The target is the delta subunit of ATP synthase from Helicobacter hepaticus, with the sequence: MFNIISKKYTQALVDSGSNLDETLSILKGLSLALKDKRNADIIASPFLSKTQKEQFLLESVGKVDMKLQNFFRLLAQSDRILLIPYISDELERRLLARKKEYAATLTAKESLDTKTLEKIQDSLAKKLGVKLSIKQRLSEVDGIKLSVEDLGIEVSFSKERFSNDLKHHILKAL

The starting design is a helical minibinder of 70 residues: SERIRRLKEAALREMYEMMDEIDRMVAEGLSEAEGSRMIIEVSVNMLWIFLSDDEDEIRAYYREARAVLN

A model of the two together, with the target as the first chain:
Amino acid sequence: MFNIISKKYTQALVDSGSNLDETLSILKGLSLALKDKRNADIIASPFLSKTQKEQFLLESVGKVDMKLQNFFRLLAQSDRILLIPYISDELERRLLARKKEYAATLTAKESLDTKTLEKIQDSLAKKLGVKLSIKQRLSEVDGIKLSVEDLGIEVSFSKERFSNDLKHHILKAL
Amino acid sequence: SERIRRLKEAALREMYEMMDEIDRMVAEGLSEAEGSRMIIEVSVNMLWIFLSDDEDEIRAYYREARAVLN
């Protein structure tokens, strides 16, 4: 039930045009602060007005852009400041989904050991600026072939392809 | 840079010659399984050279590939 409400606030935050990476960092800090029982009790207190809770929240976050300030005012006026940890979790899930993990396939005659595969995965991911999940496929190729289908990338270091394509494949890949 | 590109091209060209050398070693008695493993190791170093922008790394990967043949 609170997950549905938190998703609505998260969507409103996404639609606001705020810098979402900075916003997530701020929400994570607030989420940690709200794990402190003293802070949570203040926000839950029936003796503080919504405006007093709003001011407390805004002072805690310091200088943020106007769109994010308005989002915090909305939470406070709806008495939903305690949803911040759930909103933080939902925003993080949405940003990870936006930064899709891509599948990479390494093709060779024999299996490579796990350490070598992880090194290739990490080096390629760093070069491309994405997350990769690498898997092996066995084939009769002499050498290796590496592909990331969703990015349209194919790199081959095999004797059969070298004779025809060295100049073009190497220049295409990166 | 142009210097790095030329170094990569030269290294990769010589590493394809290492594959030919491994094929000759198989023809002269090296097992096919060992030859395949050696070719894969050379190919992995070629991939690392391809991904590098650092001259010292490229030379180190080339030397690692050459050592496979020893």

The site combines helix, strand and loop. Its hydrophobic side chains include the target's Ile120, Leu124, Ile144, Leu146, Val155 and Phe157, and its charged ones include Glu110, Lys119, Lys127, Asp142 and Lys159. The starting binder lays its second helix across this surface, while its Asp23 and Asp53 form salt bridges with the target's Lys159 and Lys127. All structures and outcomes described here are computational predictions, and none comes from an assay. Each mutant is built on the current lead, the best design up to that point, and compared with it.

The first mutant combines Trp48Leu and Phe50Leu in the binder's second helix, and it is predicted to bind more favorably than the starting design. Leu48 rests against the target's Lys119 and Ile120, as the tryptophan did. Leu50 keeps the contact with Phe157 but exchanges Val155 and Ile170 for Leu171. Smaller aliphatic side chains may let the helix settle more comfortably, although neither mutation can be credited alone. Both are carried forward.

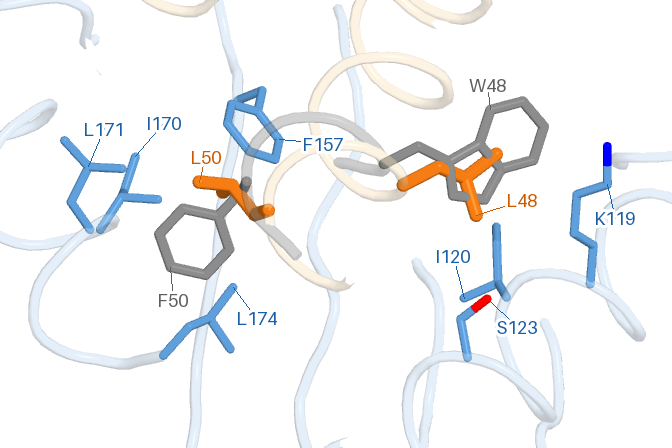
Trp48Leu and Phe50Leu near the target's Lys119, Ile120, Phe157 and Leu171, with old side chains in gray, new ones in orange and target residues in blue. Dashes in these pictures mark polar contacts in a single prediction; the discussion ignores those that don't recur across predictions.

Leu50Phe, paired with Tyr61Met in the third helix, appears in this model to leave the binder no better or worse at binding. The restored ring touches the target's Phe157 and Ile170, and Met61 gives up the tyrosine's marginal contact with Lys119. Unless the effects cancel, position 50 accepts either hydrophobic residue. The lead is unchanged.

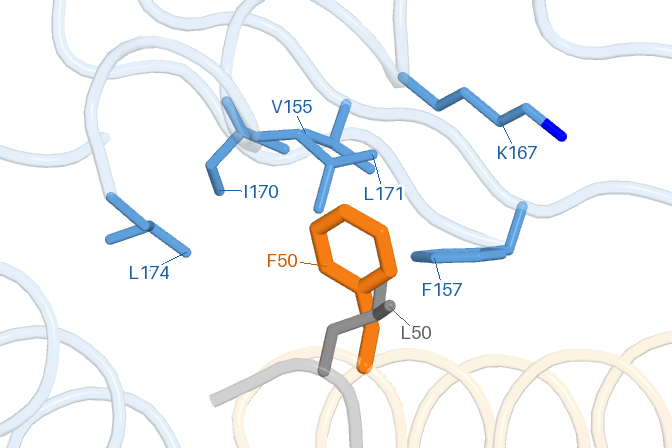
Leu50Phe beside the target's Val155, Phe157, Ile170 and Leu171.

With Leu12Phe, in the first helix, the predicted hold on the target is firmer than the current lead's. The contacts do not explain this: the leucine lies against the target's Phe157 and Lys167, whereas the phenylalanine has no consistent partner in this model. The mutation is kept, and later models of the lead place the ring against Phe162.

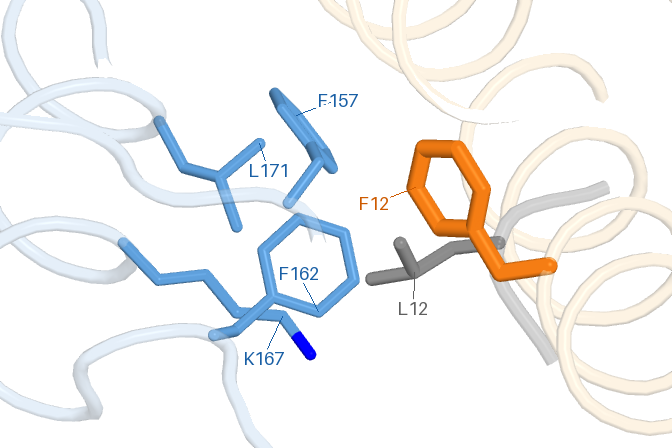
Leu12Phe with the target's Phe157, Phe162, Lys167 and Leu171.

Computed binding after Ile40Trp is weaker. In the second helix, the isoleucine fits against a pair of target loops at Glu110 and Gly143. The indole hydrogen-bonds to the backbone of Glu110 and reaches Leu112, but the binder's Val44 and Leu47 lose touch with Ile144, and its Leu51 with Lys127. The bulky ring probably shifts the helix, at a cost that the new contacts do not repay.

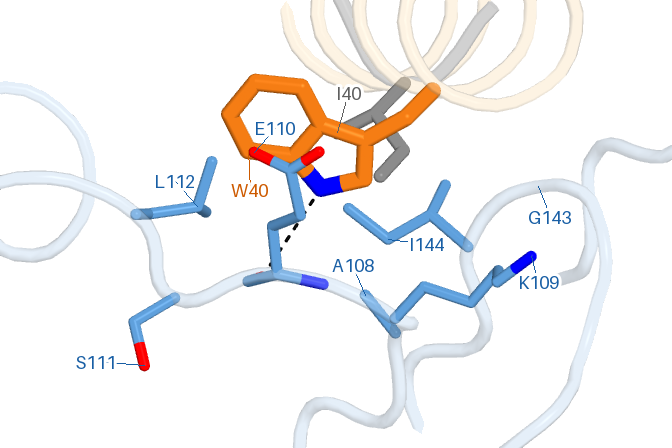
Ile40Trp among the target's Glu110, Leu112, Gly143 and Ile144.

Applied to the current lead, Leu47Ala is predicted to disfavor binding. Leu47 projects from the second helix into a cluster formed by the target's Ile120, Ile144, Leu146 and Phe157. Alanine reaches only Phe157, presumably leaving a hydrophobic hollow unfilled, and the leucine stays.

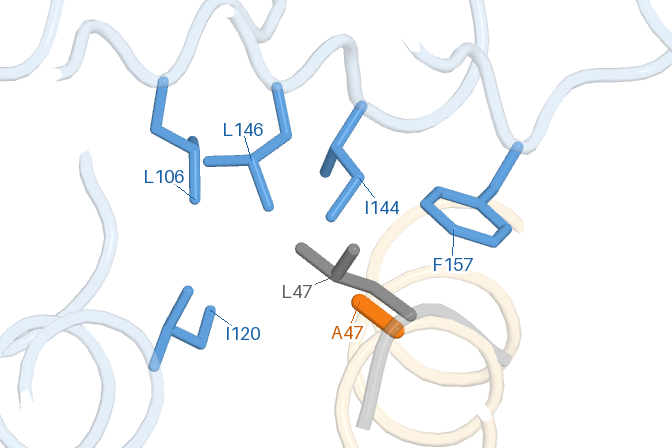
Leu47Ala facing the target's Ile120, Ile144, Leu146 and Phe157.

The mutant carrying Tyr16Asp and Leu47His is predicted to bind far less favorably than the current lead. No reliable pose emerges, so its contacts cannot be described. Tyr16, in the first helix, only grazes the target's Ser158, Arg161 and Phe162, whereas Leu47 occupies the hydrophobic cluster. A polar imidazole there is the likelier cause, but the aspartate may contribute.

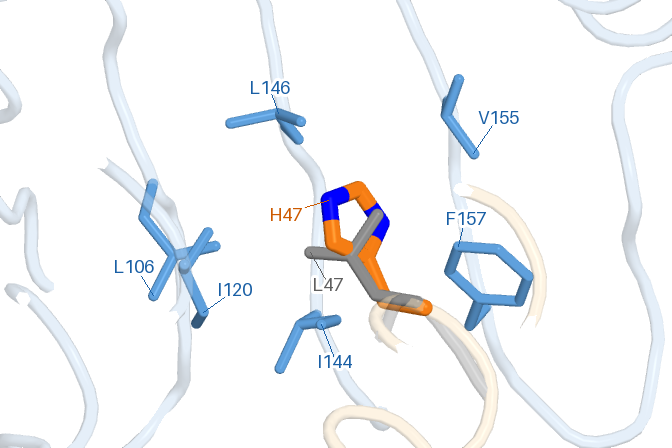
Leu47His overlaid on the lead's pose, with the target's Ile120, Ile144, Leu146 and Phe157.

In the model, Met19Arg appears to make the binder better at engaging the target. The methionine, in the first helix, lies against the target's Ser158 and Lys159. Arginine keeps the Lys159 contact and adds a salt bridge to Asp142 and a hydrogen bond to the backbone of Phe157, while the binder's Ser43 loses its own bond to that backbone. A long side chain ending in a charged hydrogen-bond donor plausibly suits this polar edge. The mutant becomes the current lead.

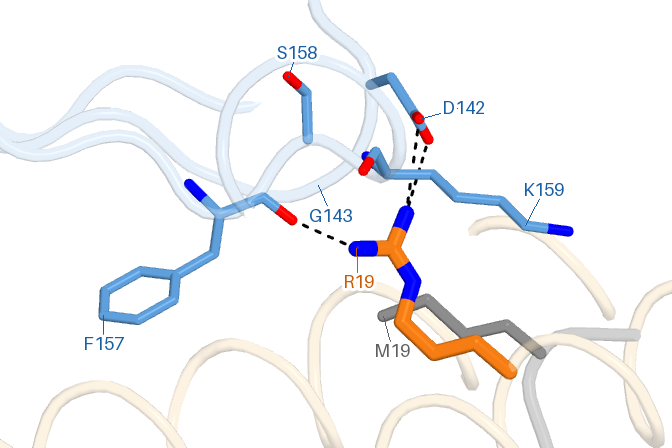
Met19Arg near the target's Asp142, Phe157, Ser158 and Lys159.

Judged against this lead, a mutant with Arg19Tyr and Arg37Lys has a predicted hold that is neither firmer nor looser. Tyr19 trades the arginine's polar bonds for packing on the target's Ser158 and Lys159, and the binder's Tyr16 gains contact with Arg161. Lys37, in the second helix, only brushes Glu110, against which Arg37 packs. The salt bridge at position 19 thus seems dispensable, perhaps because an aromatic ring can compensate through packing. Both arginines are retained.

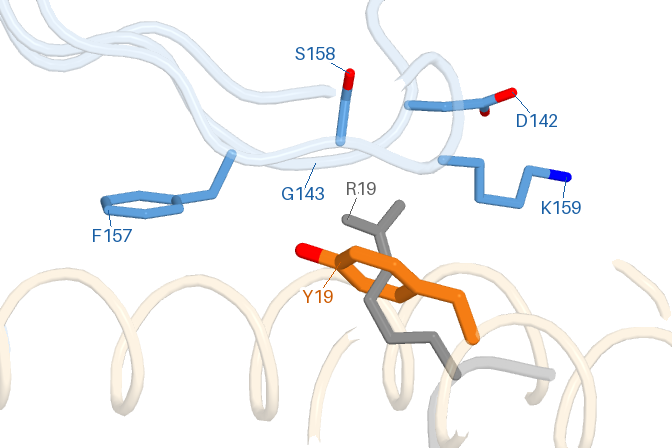
Arg19Tyr near the target's Asp142, Phe157, Ser158 and Lys159.

Predicted binding after Leu48Phe is weaker. The ring meets the same target residues as the leucine, Lys119 and Ile120. Nearby, the binder's Tyr61 gains contact with Lys119, but its Val44 parts from Thr116. A rigid ring may hold the two helices slightly apart, an interpretation consistent with the earlier replacement of Trp48. Leu48 remains.

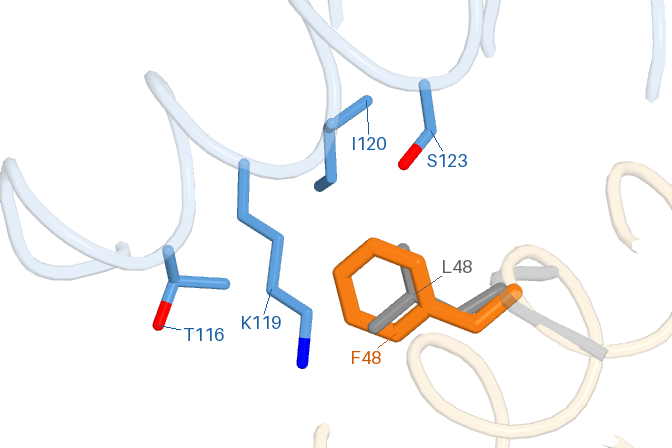
Leu48Phe against the target's Thr116, Lys119, Ile120 and Ser123.

Together, Phe12Ile and Leu50His disfavor binding in the calculation. Ile12 touches the target's Phe157 in place of Phe162. His50 keeps only Phe157, whereas the leucine in the current lead also covers Val155 and Ile170. Histidine's polarity may suit this nonpolar patch poorly, but the mutant also removes the favorable Phe12, so the loss cannot be apportioned.

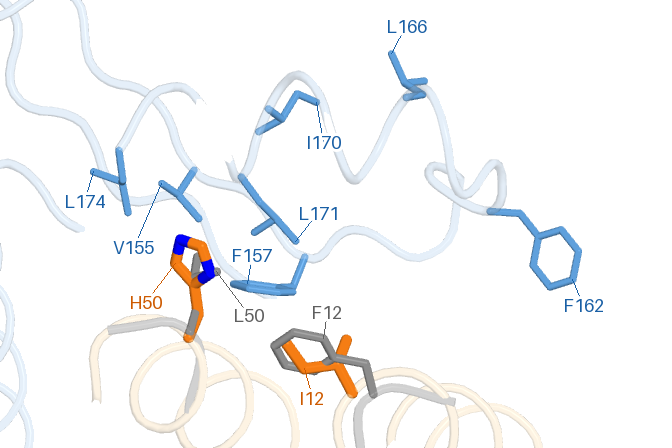
Phe12Ile and Leu50His with the target's Val155, Phe157, Phe162 and Ile170.

The Ile40Leu mutant is computed to bind about as favorably as the current lead. Leucine keeps the target's Glu110 and exchanges Gly143 for Leu112. The binder's Ser36 gains hydrogen bonds to Lys109 and Asp142, while Arg19 loses its salt bridge and Val44 loses Thr116 and Ile144. These shifts apparently balance, suggesting that position 40 tolerates a new shape of similar size. Ile40 is kept.

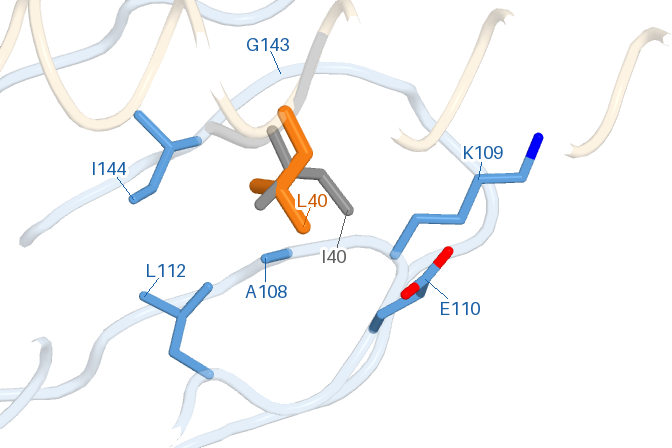
Ile40Leu among the target's Lys109, Glu110, Leu112 and Gly143.

Leu51Arg appears to leave the modelled binder much worse at binding. Leu51, near the end of the second helix, nestles against the target's Ser123, Leu124 and Lys127, and the arginine mutant yields no dependable pose. The mutation probably both spoils nonpolar packing and brings a positive charge up against Lys127.

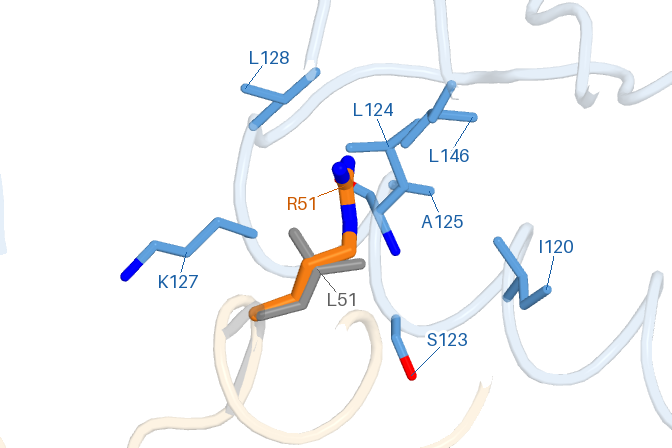
Leu51Arg overlaid on the lead's pose, with the target's Ser123, Leu124 and Lys127.

With Tyr16Phe and Ser36Phe, the predicted hold is far looser than the current lead's. Phe16 lies on the target's Phe162, as the tyrosine does. Ser36, in the second helix, scarcely reaches Lys109 and Glu110, while its replacement packs on Lys109. The binder's Ile40 and Val44 meanwhile lose Gly143 and Ile144. Bulk at position 36 may lift this part of the helix, though the missing tyrosine hydroxyl could also matter.

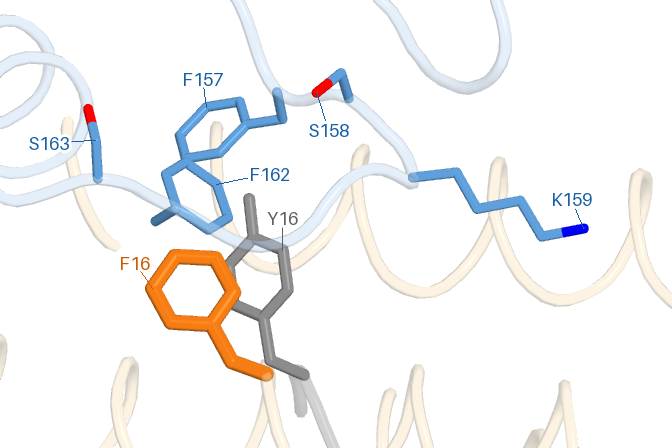
Tyr16Phe near the target's Ser158, Lys159, Phe162 and Ser163.

Binding after Phe12Tyr and Tyr16Arg is computed to be weaker. Tyr12 stays on the target's Phe162 and adds a hydrogen bond to its backbone, but Arg16 hardly touches the residue on which Tyr16 rests. Lost aromatic packing may outweigh the new bond, although neither mutation is tested alone. The lead keeps Phe12 and Tyr16.

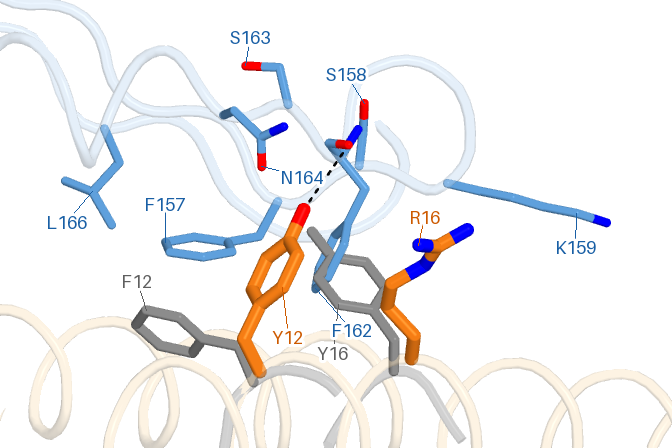
Phe12Tyr and Tyr16Arg around the target's Phe157, Phe162 and Leu166.

Applied to the current lead, Lys8Leu with Leu48Tyr is predicted to disfavor binding strongly. Leu8, in the first helix, removes a positive charge near the target's Lys127 and makes no lasting contact. Tyr48 still meets Lys119 and Ile120, while the binder's Leu50 loses Ile170 and its Tyr16 gains a hydrogen bond to the backbone of Ser158. An aromatic residue at position 48 is again suspect, but the contacts do not account for so large a loss.

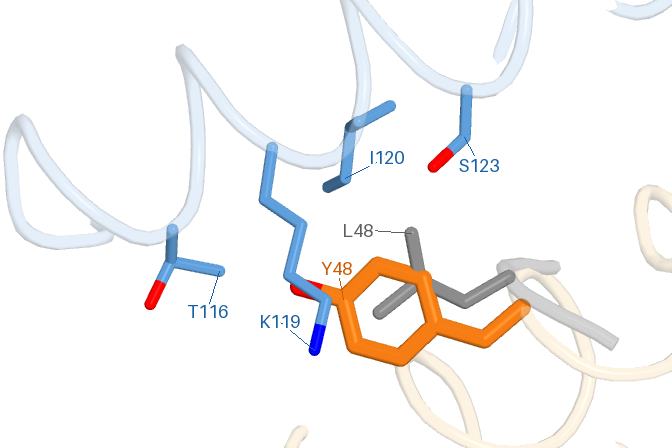
Leu48Tyr against the target's Thr116, Lys119, Ile120 and Ser123.

From simulations of the complex, the Leu47Asp mutant is expected to bind far less favorably than the current lead. It finds no credible pose, in contrast to the leucine's seat among the target's Ile120, Ile144, Leu146 and Phe157. Burying a carboxylate there would strip it of water without supplying a partner, which probably explains why aspartate costs more than alanine.

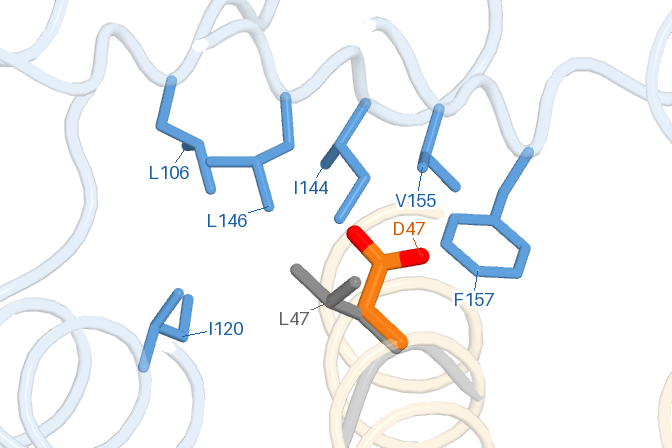
Leu47Asp overlaid on the lead's pose, with the target's Ile120, Ile144, Leu146 and Phe157.

In this model, Arg5Val appears to leave binding essentially unchanged. Neither side chain, near the start of the first helix, makes sustained contact with the target. Elsewhere the binder's Tyr16 gains Leu166 and its Leu50 loses Ile170, with no evident net effect. The mutation is not adopted.

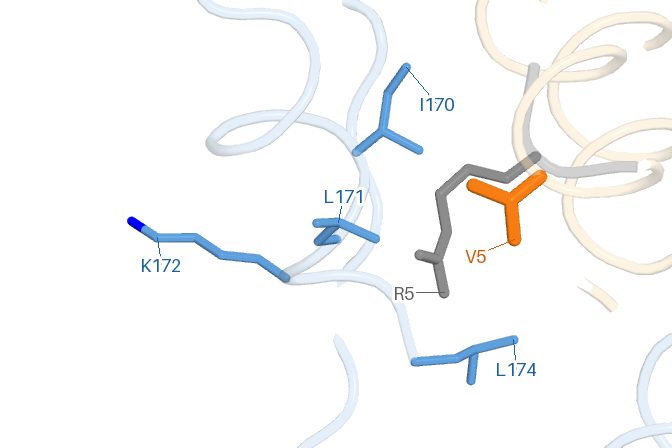
Arg5Val with the target's Ile170, Leu171, Lys172 and Leu174.

The best design overall carries Leu12Phe, Met19Arg, Trp48Leu and Phe50Leu. It is predicted to bind far better than the starting design, through a confidently modelled interface, and its sequence is: SERIRRLKEAAFREMYEMRDEIDRMVAEGLSEAEGSRMIIEVSVNMLLILLSDDEDEIRAYYREARAVLN

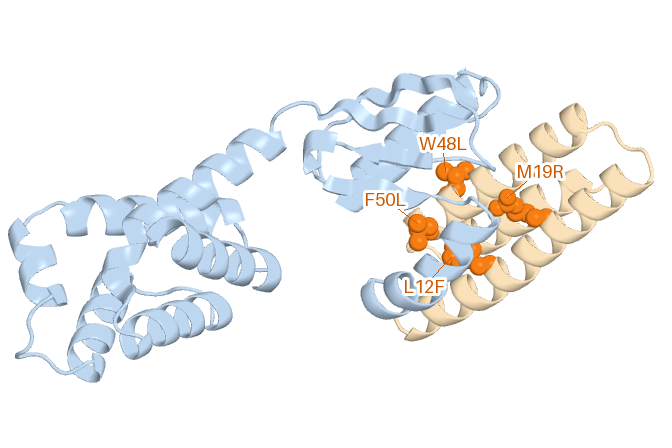
The final complex, with the target in pale blue, the binder in pale orange and the side chains that differ from the start as orange spheres.

For this target, the predictions favor a helix that presents medium-sized hydrophobic side chains. The clearest preferences are for leucine at binder position 47, in the cluster around the target's Ile144 and Phe157, and at position 51, against Leu124 and Lys127. Position 48 prefers leucine to an aromatic ring, position 40 takes isoleucine or leucine, and position 50 appears to accept leucine or phenylalanine. The binder's Ser43, Val44 and Met46 complete this face, but are not varied here.

Around that core, the models favor the binder's Phe12 and Tyr16 against the target's Phe162, and arginine, or possibly tyrosine, at position 19. The binder's Asp20, Asp23 and Asp53, also untested, pair with the target's Lys159 and Lys127. The changes to avoid are a small or charged residue at position 47, arginine at 51, and bulky rings at 40 and 48. With less certainty, since they occur only in double mutants, the same applies to histidine at 47 or 50 and phenylalanine at 36. In these predictions, an added hydrogen bond does not make up for disturbed hydrophobic packing.